A binder for this site had to cover a patch of leucine, isoleucine and phenylalanine side chains while accommodating the charged and polar groups around it. Burying hydrocarbon is generally favorable, but a polar group stripped of water needs a new partner. The target was the PRD domain of the anthrax toxin expression trans-acting positive regulator from Bacillus anthracis.

Target sequence: PFPYINKQNITDLINKMEKILNVQMYTYSKHKLCVLFAITISRLLSGNTIDNVSGLILVNKNDDHYKTVASITSELQNSFGVTLHETEISFLALALLLSLGNSITT

Starting minibinder, 72 residues: MSKKEKRALKKLKKKMAPIFNKMMDYIEEGDKKGAKKLLKKVDKMPVPKPVRPLKNFFLNLLRTLADYAFNH

In silico complex, binder last:
């Protein structure tokens, strides 16, 4: 649905996050996360930012998923020319968490 | 966090993962009606008070994705 977004750059970022968390996502889950990243990039390029979530108590900067997304934020921003605020990082972190939740944990 | 709160969080996370995947399926399939029904289901889903902020954040994520995908 977003053919103008470089999917390999997104895949590379997801691979980095897998390495940081020392996990391997099922192909299905990884694909869905790629699509979510593409939607987010497309939204940010269109100026469609998330309103009014700064007061949510679930923005937890100590969460491993938040830290992992935050660690690749500069690369994401530079690769696609976008700016990610904390709410967007938190959305991607929740998506990352849920993508791993489809995997059997050991 | 109490044992009761930890169990409620774990239960919610287990429920959220398949819902997230289903929403992404609807978006890829272009099934706007399915996505809207799913949003209503999540909105009505009862959860214990300590985990309601997480459910609300999750619902906001789903709404943001669906609204963008089907209106752009």
């Amino acid at each position: 649905p977003f053919p103008y977004i470089n999917k390999q750059n997104i895949t590379d970022l997801i691979n980095k996050m897998e390495k940081i968390l020392n996990v391997q996502m099922y192909t299905y889950s990884k694909h869905k996360l790629c699509v979510l990243f593409a939607i987010t990039i497309s939204r940010l390029l269109s100026g469609n930012t998330i309103d009014n979530v700064s007061g949510l108590i679930l923005v937890n900067k100590n969460d491993d998923h938040y830290k992992t997304v935050a660690s690749i934020t500069s690369e994401l921003q530079n690769s696609f020319g976008v700016t990610l605020h904390e709410t967007e990082i938190s959305f991607l972190a929740l998506a990352l968490l849920l993508s791993l939740g489809n995997s059997i944990t050991t | 966090m109490s044992k009761k709160e930890k169990r409620a969080l774990k239960k919610l996370k287990k429920k959220m993962a398949p819902i997230f995947n289903k929403m992404m399926d609807y978006i890829e399939e272009g099934d706007k009606k399915g996505a809207k029904k799913l949003l209503k289901k999540v909105d009505k889903m009862p959860v214990p008070k300590p985990v309601r902020p997480l459910k609300n954040f999750f619902l906001n994520l789903l709404r943001t994705l669906a609204d963008y995908a089907f209106n752009h």

All structures and binding outcomes here are predictions, with no measurements behind them.

The binder engaged through two helices. On helix 1, M16, F20 and M24 covered a surface including target L36 and L98, while binder D25 and E28 formed salt bridges with target K32. On helix 3, F57 and L61 met target F91 and L94, and binder Y68 lay against target S42 and R43.

## Mutant 1: N60Q and T64I

With N60Q and T64I on the binder, predicted affinity roughly matched that of the starting design. Both helix 3 positions already touched target F91. The longer glutamine also reached target V53 and L56, and the isoleucine added target I50 while keeping R43. Extra contacts did not by themselves make a better design, and neither mutation was kept.

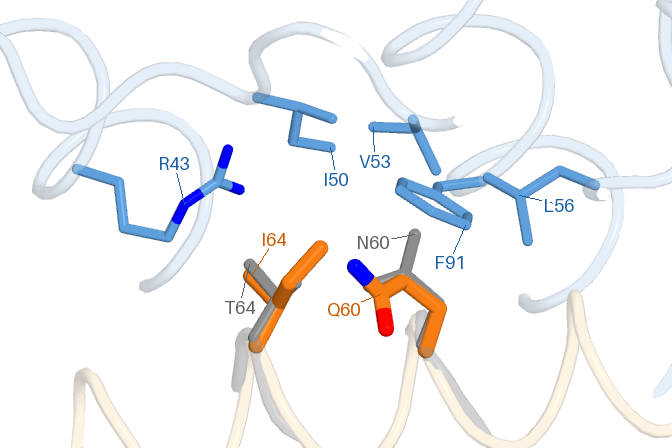
Binder T64I and N60Q beside target R43, I50, V53, L56 and F91, with old side chains gray, new ones orange and target residues blue. In every panel, a dashed line is a polar contact in that particular model; the text goes by what most predictions agree on, which may be fewer bonds.

## Mutant 2: Y68F

It seemed from the modelling that Y68F left affinity about where it was. Removing the hydroxyl from this helix 3 residue cost its hydrogen bonds to target S42, but the ring still rested on target F2, S42 and R43, and exchanged N48 for I39. Those hydrogen bonds apparently offered little net benefit. The starting design stayed in place.

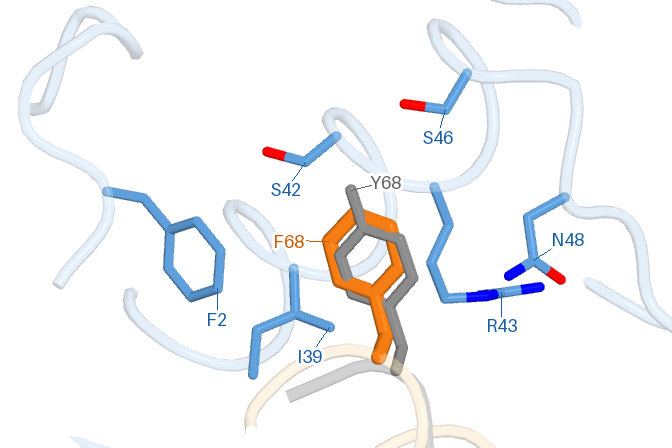
Binder Y68F with target F2, I39, S42, R43, S46 and N48.

## Mutant 3: K13L and Y68F

When K13L and Y68F were applied, binding was predicted to strengthen slightly. On helix 1, leucine kept the lysine's contact with target L97 and added target I104, while binder F68 lay on target S42 and R43. Since Y68F alone had been neutral, the gain probably came from K13L, which put an uncharged side chain among hydrophobic neighbors. This became the best design so far.

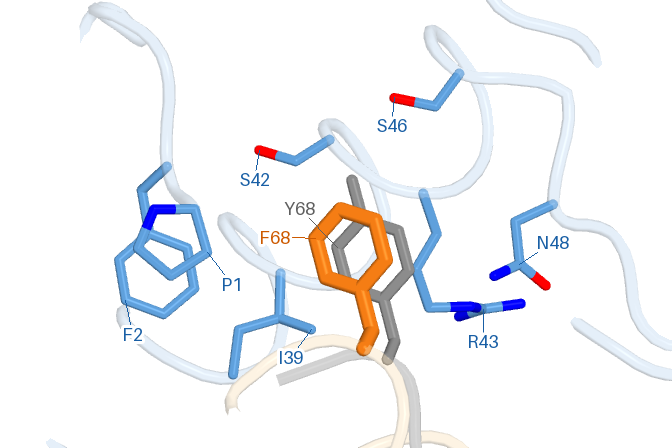
Binder Y68F near target residues including F2, S42, R43 and S46.

## Mutant 4: L54V

The prediction classed L54V as affinity-preserving. The leucine on helix 3 had only grazed target L94, and the smaller valine sat against target L58 instead. This exchange of hydrophobic contacts seemed to matter little, and it was not carried forward.

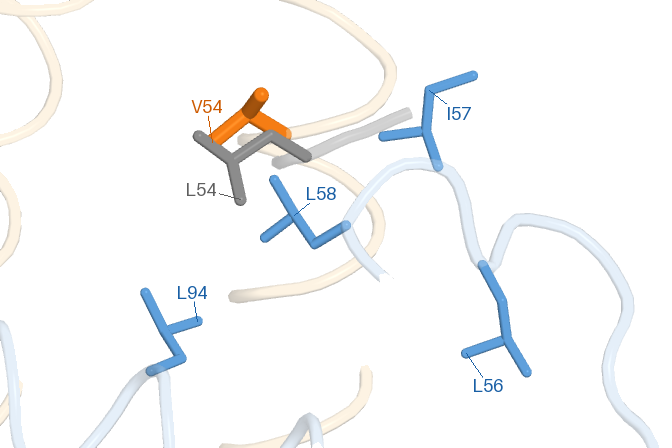
Binder L54V with target L56, I57, L58 and L94.

## Mutant 5: F68T

With F68T on the binder, computed affinity decreased relative to the best design so far. Threonine touched target I39 but gave up the ring's contacts with target S42 and R43. Tyrosine and phenylalanine had performed alike, which suggested that a broad aromatic surface was what this position supplied. Binder F68 was retained.

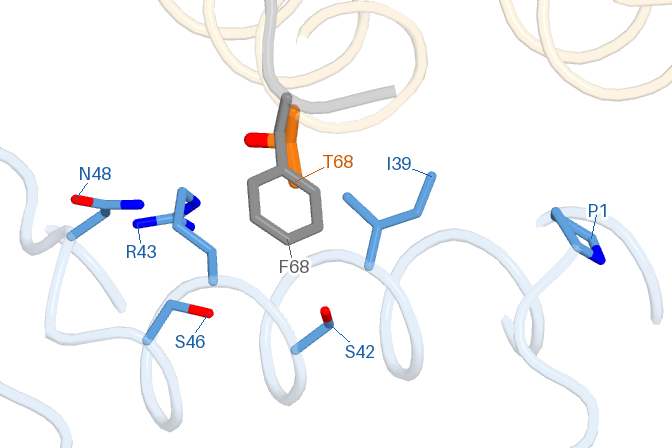
Binder F68T near target I39, S42, R43 and S46.

## Mutant 6: E28Q and F57W

E28Q and F57W appeared to leave predicted affinity far lower. The binder could no longer be placed reliably, so the new contacts were unknown. Beforehand, binder E28 had paired with target K32 and hydrogen-bonded to target H31, and binder F57 had fitted against target S90, F91 and L94. Glutamine lacks the charge for a salt bridge, and tryptophan may have been too bulky, but their effects could not be separated. Both were dropped.

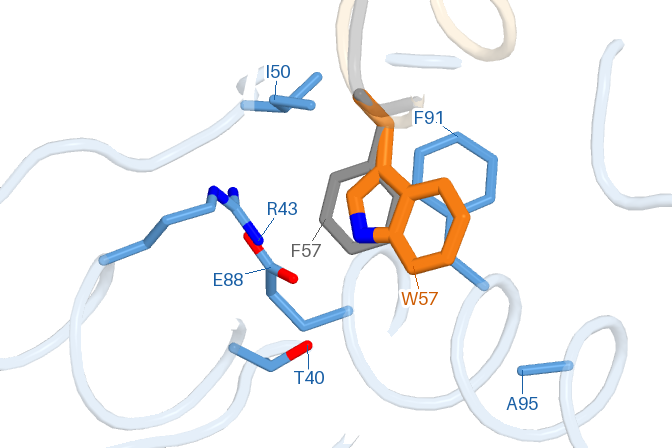
Binder F57W, with the old binder laid onto the new pose, near target R43, I50, E88 and F91.

## Mutant 7: E5D and N60Q

When E5D and N60Q were applied, binding was expected to persist essentially unchanged. Neither acid at position 5 of helix 1 made lasting contact with the target, and glutamine at binder position 60 touched target F91 as asparagine had. Both mutations altered length while preserving chemistry, which may explain the tolerance. Neither was adopted.

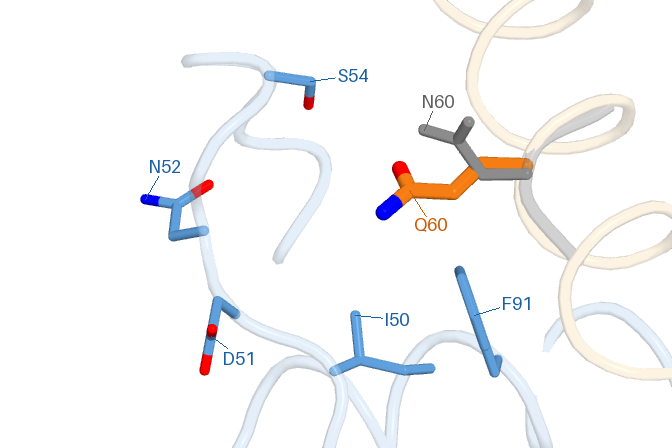
Binder N60Q with target I50, D51, N52, S54 and F91.

## Mutant 8: L9Y and F57L

The pair L9Y and F57L was predicted to be affinity-lowering. On helix 1, tyrosine kept the leucine's contact with target I104. Binder L57 reached target L56 and L94 but lost the ring's hold on S90 and F91, and binder M16 and F58 both lost target L94. Thinner central packing was the likelier cause, although F57L was not tested alone. The pair was set aside.

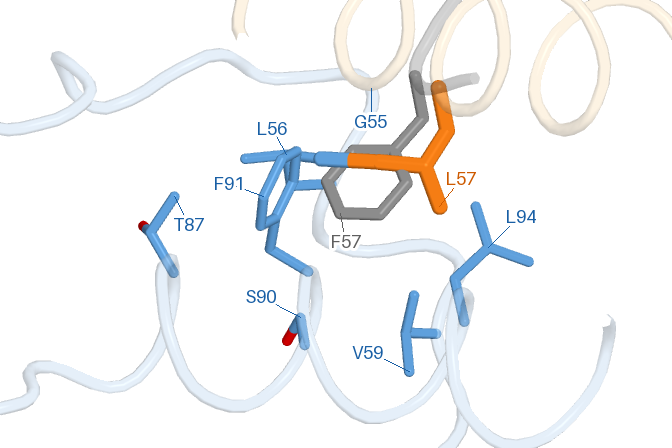
Binder F57L near target L56, T87, S90, F91 and L94.

## Mutant 9: A69Y

With A69Y on the binder, modelled affinity about matched the best design so far. The alanine on helix 3 had no regular partner, whereas tyrosine reached target F2 and I39. Losses elsewhere, including binder F20's contact with target L36, may have offset that gain. Alanine stayed.

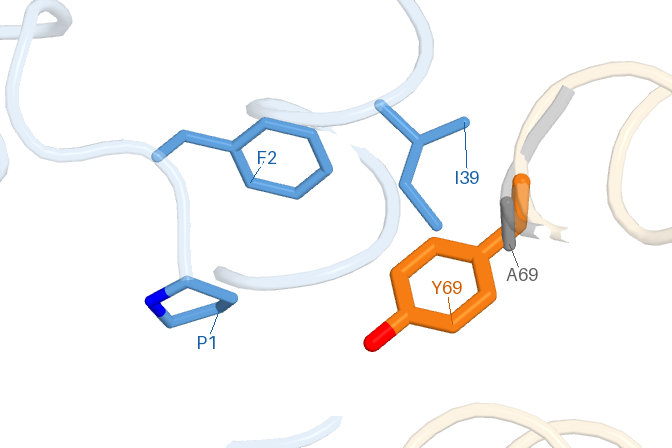
Binder A69Y with target P1, F2 and I39.

## Mutant 10: D25W and L54I

It seemed that D25W and L54I left computed affinity much lower. Binder D25 had formed a salt bridge with target K32, while tryptophan merely brushed target Y28. Binder I54 met target I57, but the pose shifted, and binder F20 and M24 lost target A95 and L36, respectively. Position 54 had already tolerated valine, so suspicion fell on replacing a small, paired acid with a large neutral ring, though that mutation was not isolated. Neither was kept.

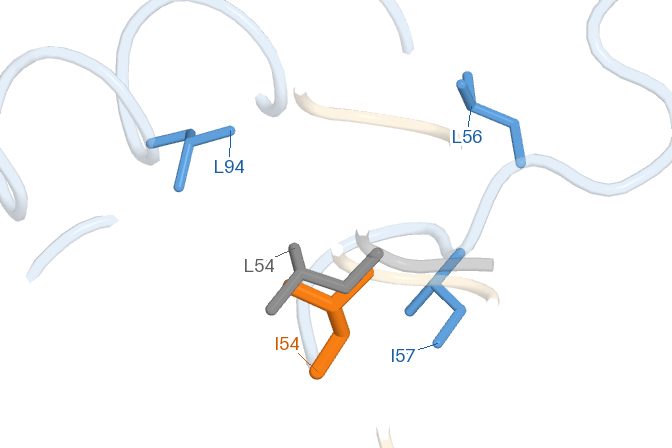
Binder L54I with target L56, I57 and L94.

## Mutant 11: F68E and A69L

When F68E and A69L were applied, binding was predicted to weaken. Glutamate touched target R43 without forming a salt bridge and lost target S42, while binder L69 found no stable partner. As with F68T, losing the ring was a plausible cause, and a nearby opposite charge did not guarantee an ion pair. Both mutations were discarded.

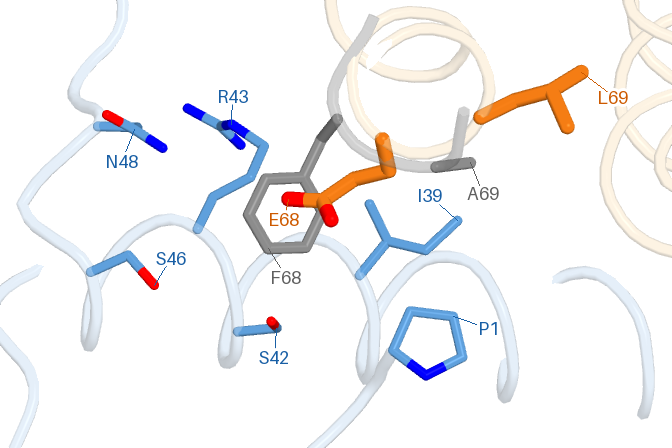
Binder F68E and A69L near target I39, S42, R43 and S46.

## Mutant 12: N60A

N60A came out of the calculation as affinity-preserving. Alanine lost the asparagine's contact with target F91 and touched target V53 instead. Together with the glutamine mutants, this suggested that binder position 60 demanded no particular side chain. The best design so far was unchanged.

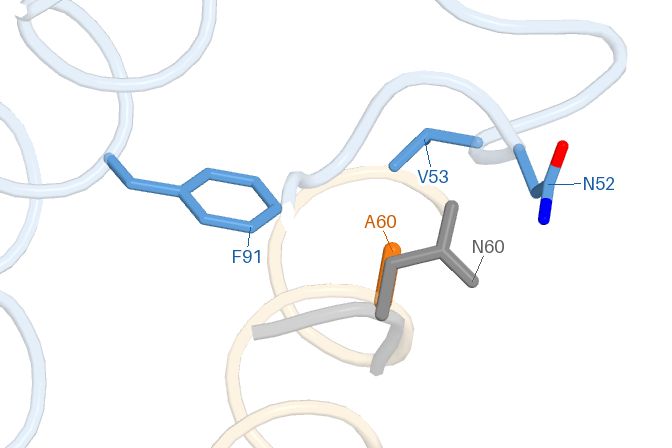
Binder N60A with target N52, V53 and F91.

## Mutant 13: L9F

With L9F on the binder, predicted affinity stayed about level with the best design so far. Leucine had leaned on I104 in a target loop, whereas phenylalanine made no persistent contact. That loop contact therefore seemed dispensable, and the mutation was not taken up.

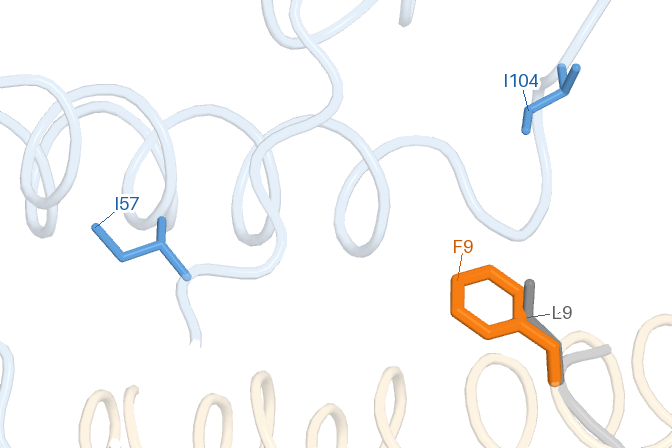
Binder L9F with target I57 and I104.

## Mutant 14: L65T

The modelling suggested that L65T left affinity higher. On helix 3, the smaller, more polar threonine met target L36 and I39, just as leucine had, and binder F68 gained target S46. Reduced bulk may have let the helix settle more comfortably, but the contacts did not clearly explain the gain. This became the best design so far.

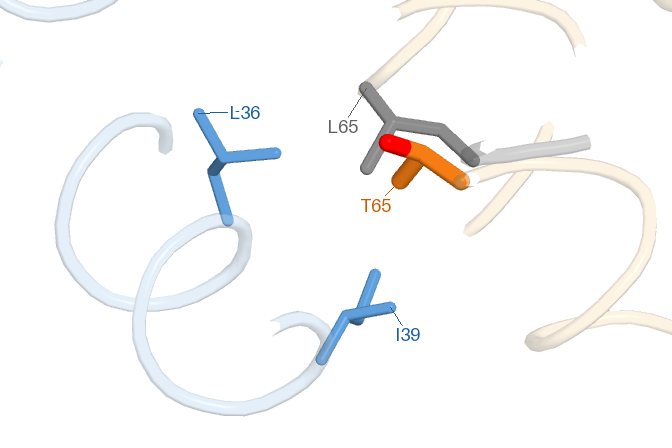
Binder L65T with target L36 and I39.

## Mutant 15: L9R and T64I

When L9R and T64I were applied, binding was expected to strengthen slightly. Binder L9 had no steady partner by this stage, and arginine only skimmed target T106. Isoleucine kept the threonine's contacts with target R43 and I50 and added F91. That hydrophobic packing might have helped, but T64I had brought no gain alongside N60Q, so the credit remained uncertain. Both mutations were carried forward.

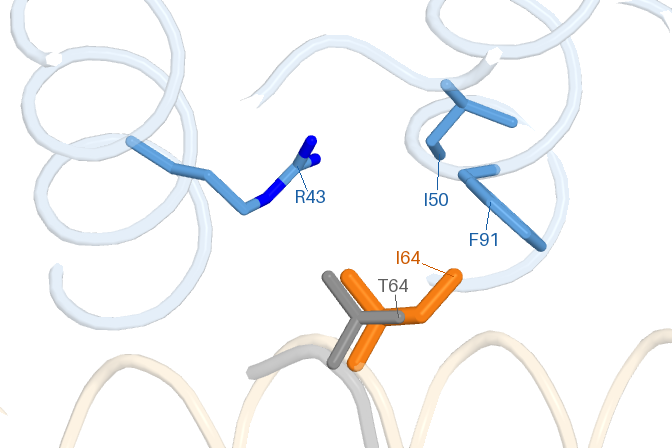
Binder T64I with target R43, I50 and F91.

## Mutant 16: L13I and N60A

The pair L13I and N60A was predicted to be affinity-preserving. Binder I13 held target L97 but lost I104, while binder A60 still touched target F91. Hydrophobic character at position 13 may thus have mattered more than reaching target I104. Neither mutation was retained.

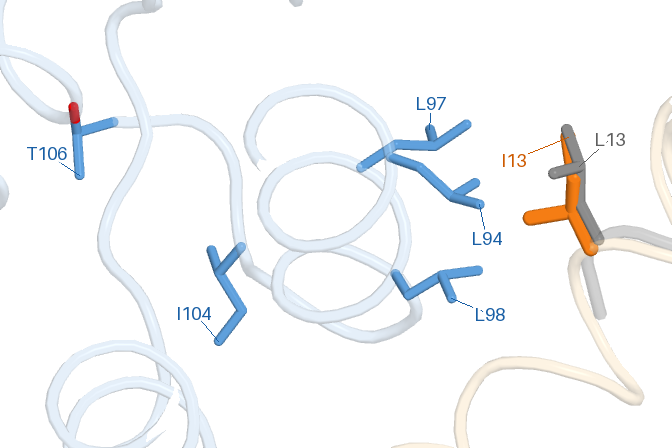
Binder L13I with target L94, L97, L98, I104 and T106.

## Mutant 17: E29D

With E29D on the binder, computed affinity roughly matched the best design so far. Neither acid at this helix 1 position engaged the target consistently, so shortening the side chain presumably had little to disturb. The mutation was not kept.

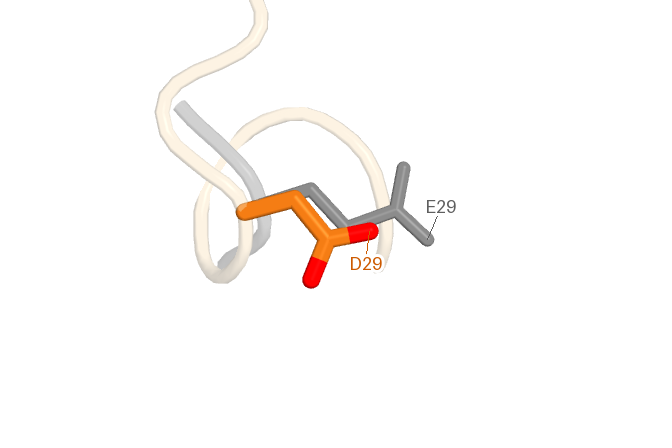
Binder E29D, with no target residue close enough to be drawn.

## The final design

Mutant 15 was the best overall, carrying L9R, K13L, T64I, L65T and Y68F. It was predicted to be far better than the start, and its interface was modelled with confidence.

Final sequence: MSKKEKRARKKLLKKMAPIFNKMMDYIEEGDKKGAKKLLKKVDKMPVPKPVRPLKNFFLNLLRITADFAFNH

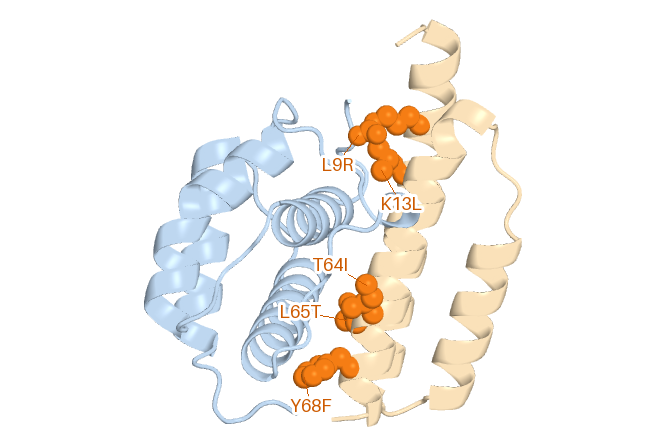
The whole final complex, with the target pale blue, the binder pale orange and side chains that differ from the start as orange spheres.

On binder helix 1, the predictions favored a hydrophobic face with acids at its edge. M16, F20 and M24, which were never varied, covered the surface around target L36 and L98, and leucine or isoleucine at binder position 13 suited target L97. Binder D25 and E28 paired with target K32, and the two double mutants that each removed one of these acids fared worst.

On helix 3, they favored phenylalanine at position 57 against target F91 and L94, an aromatic ring at 68 against target S42 and R43, and threonine over leucine at 65 beside target L36 and I39. Isoleucine fitted at binder position 64, while positions 5, 29 and 60 tolerated the substitutions tried. The predictions argued against a small or acidic side chain at 68 and, on evidence from paired mutations only, against resizing binder F57 or giving up either acid facing target K32.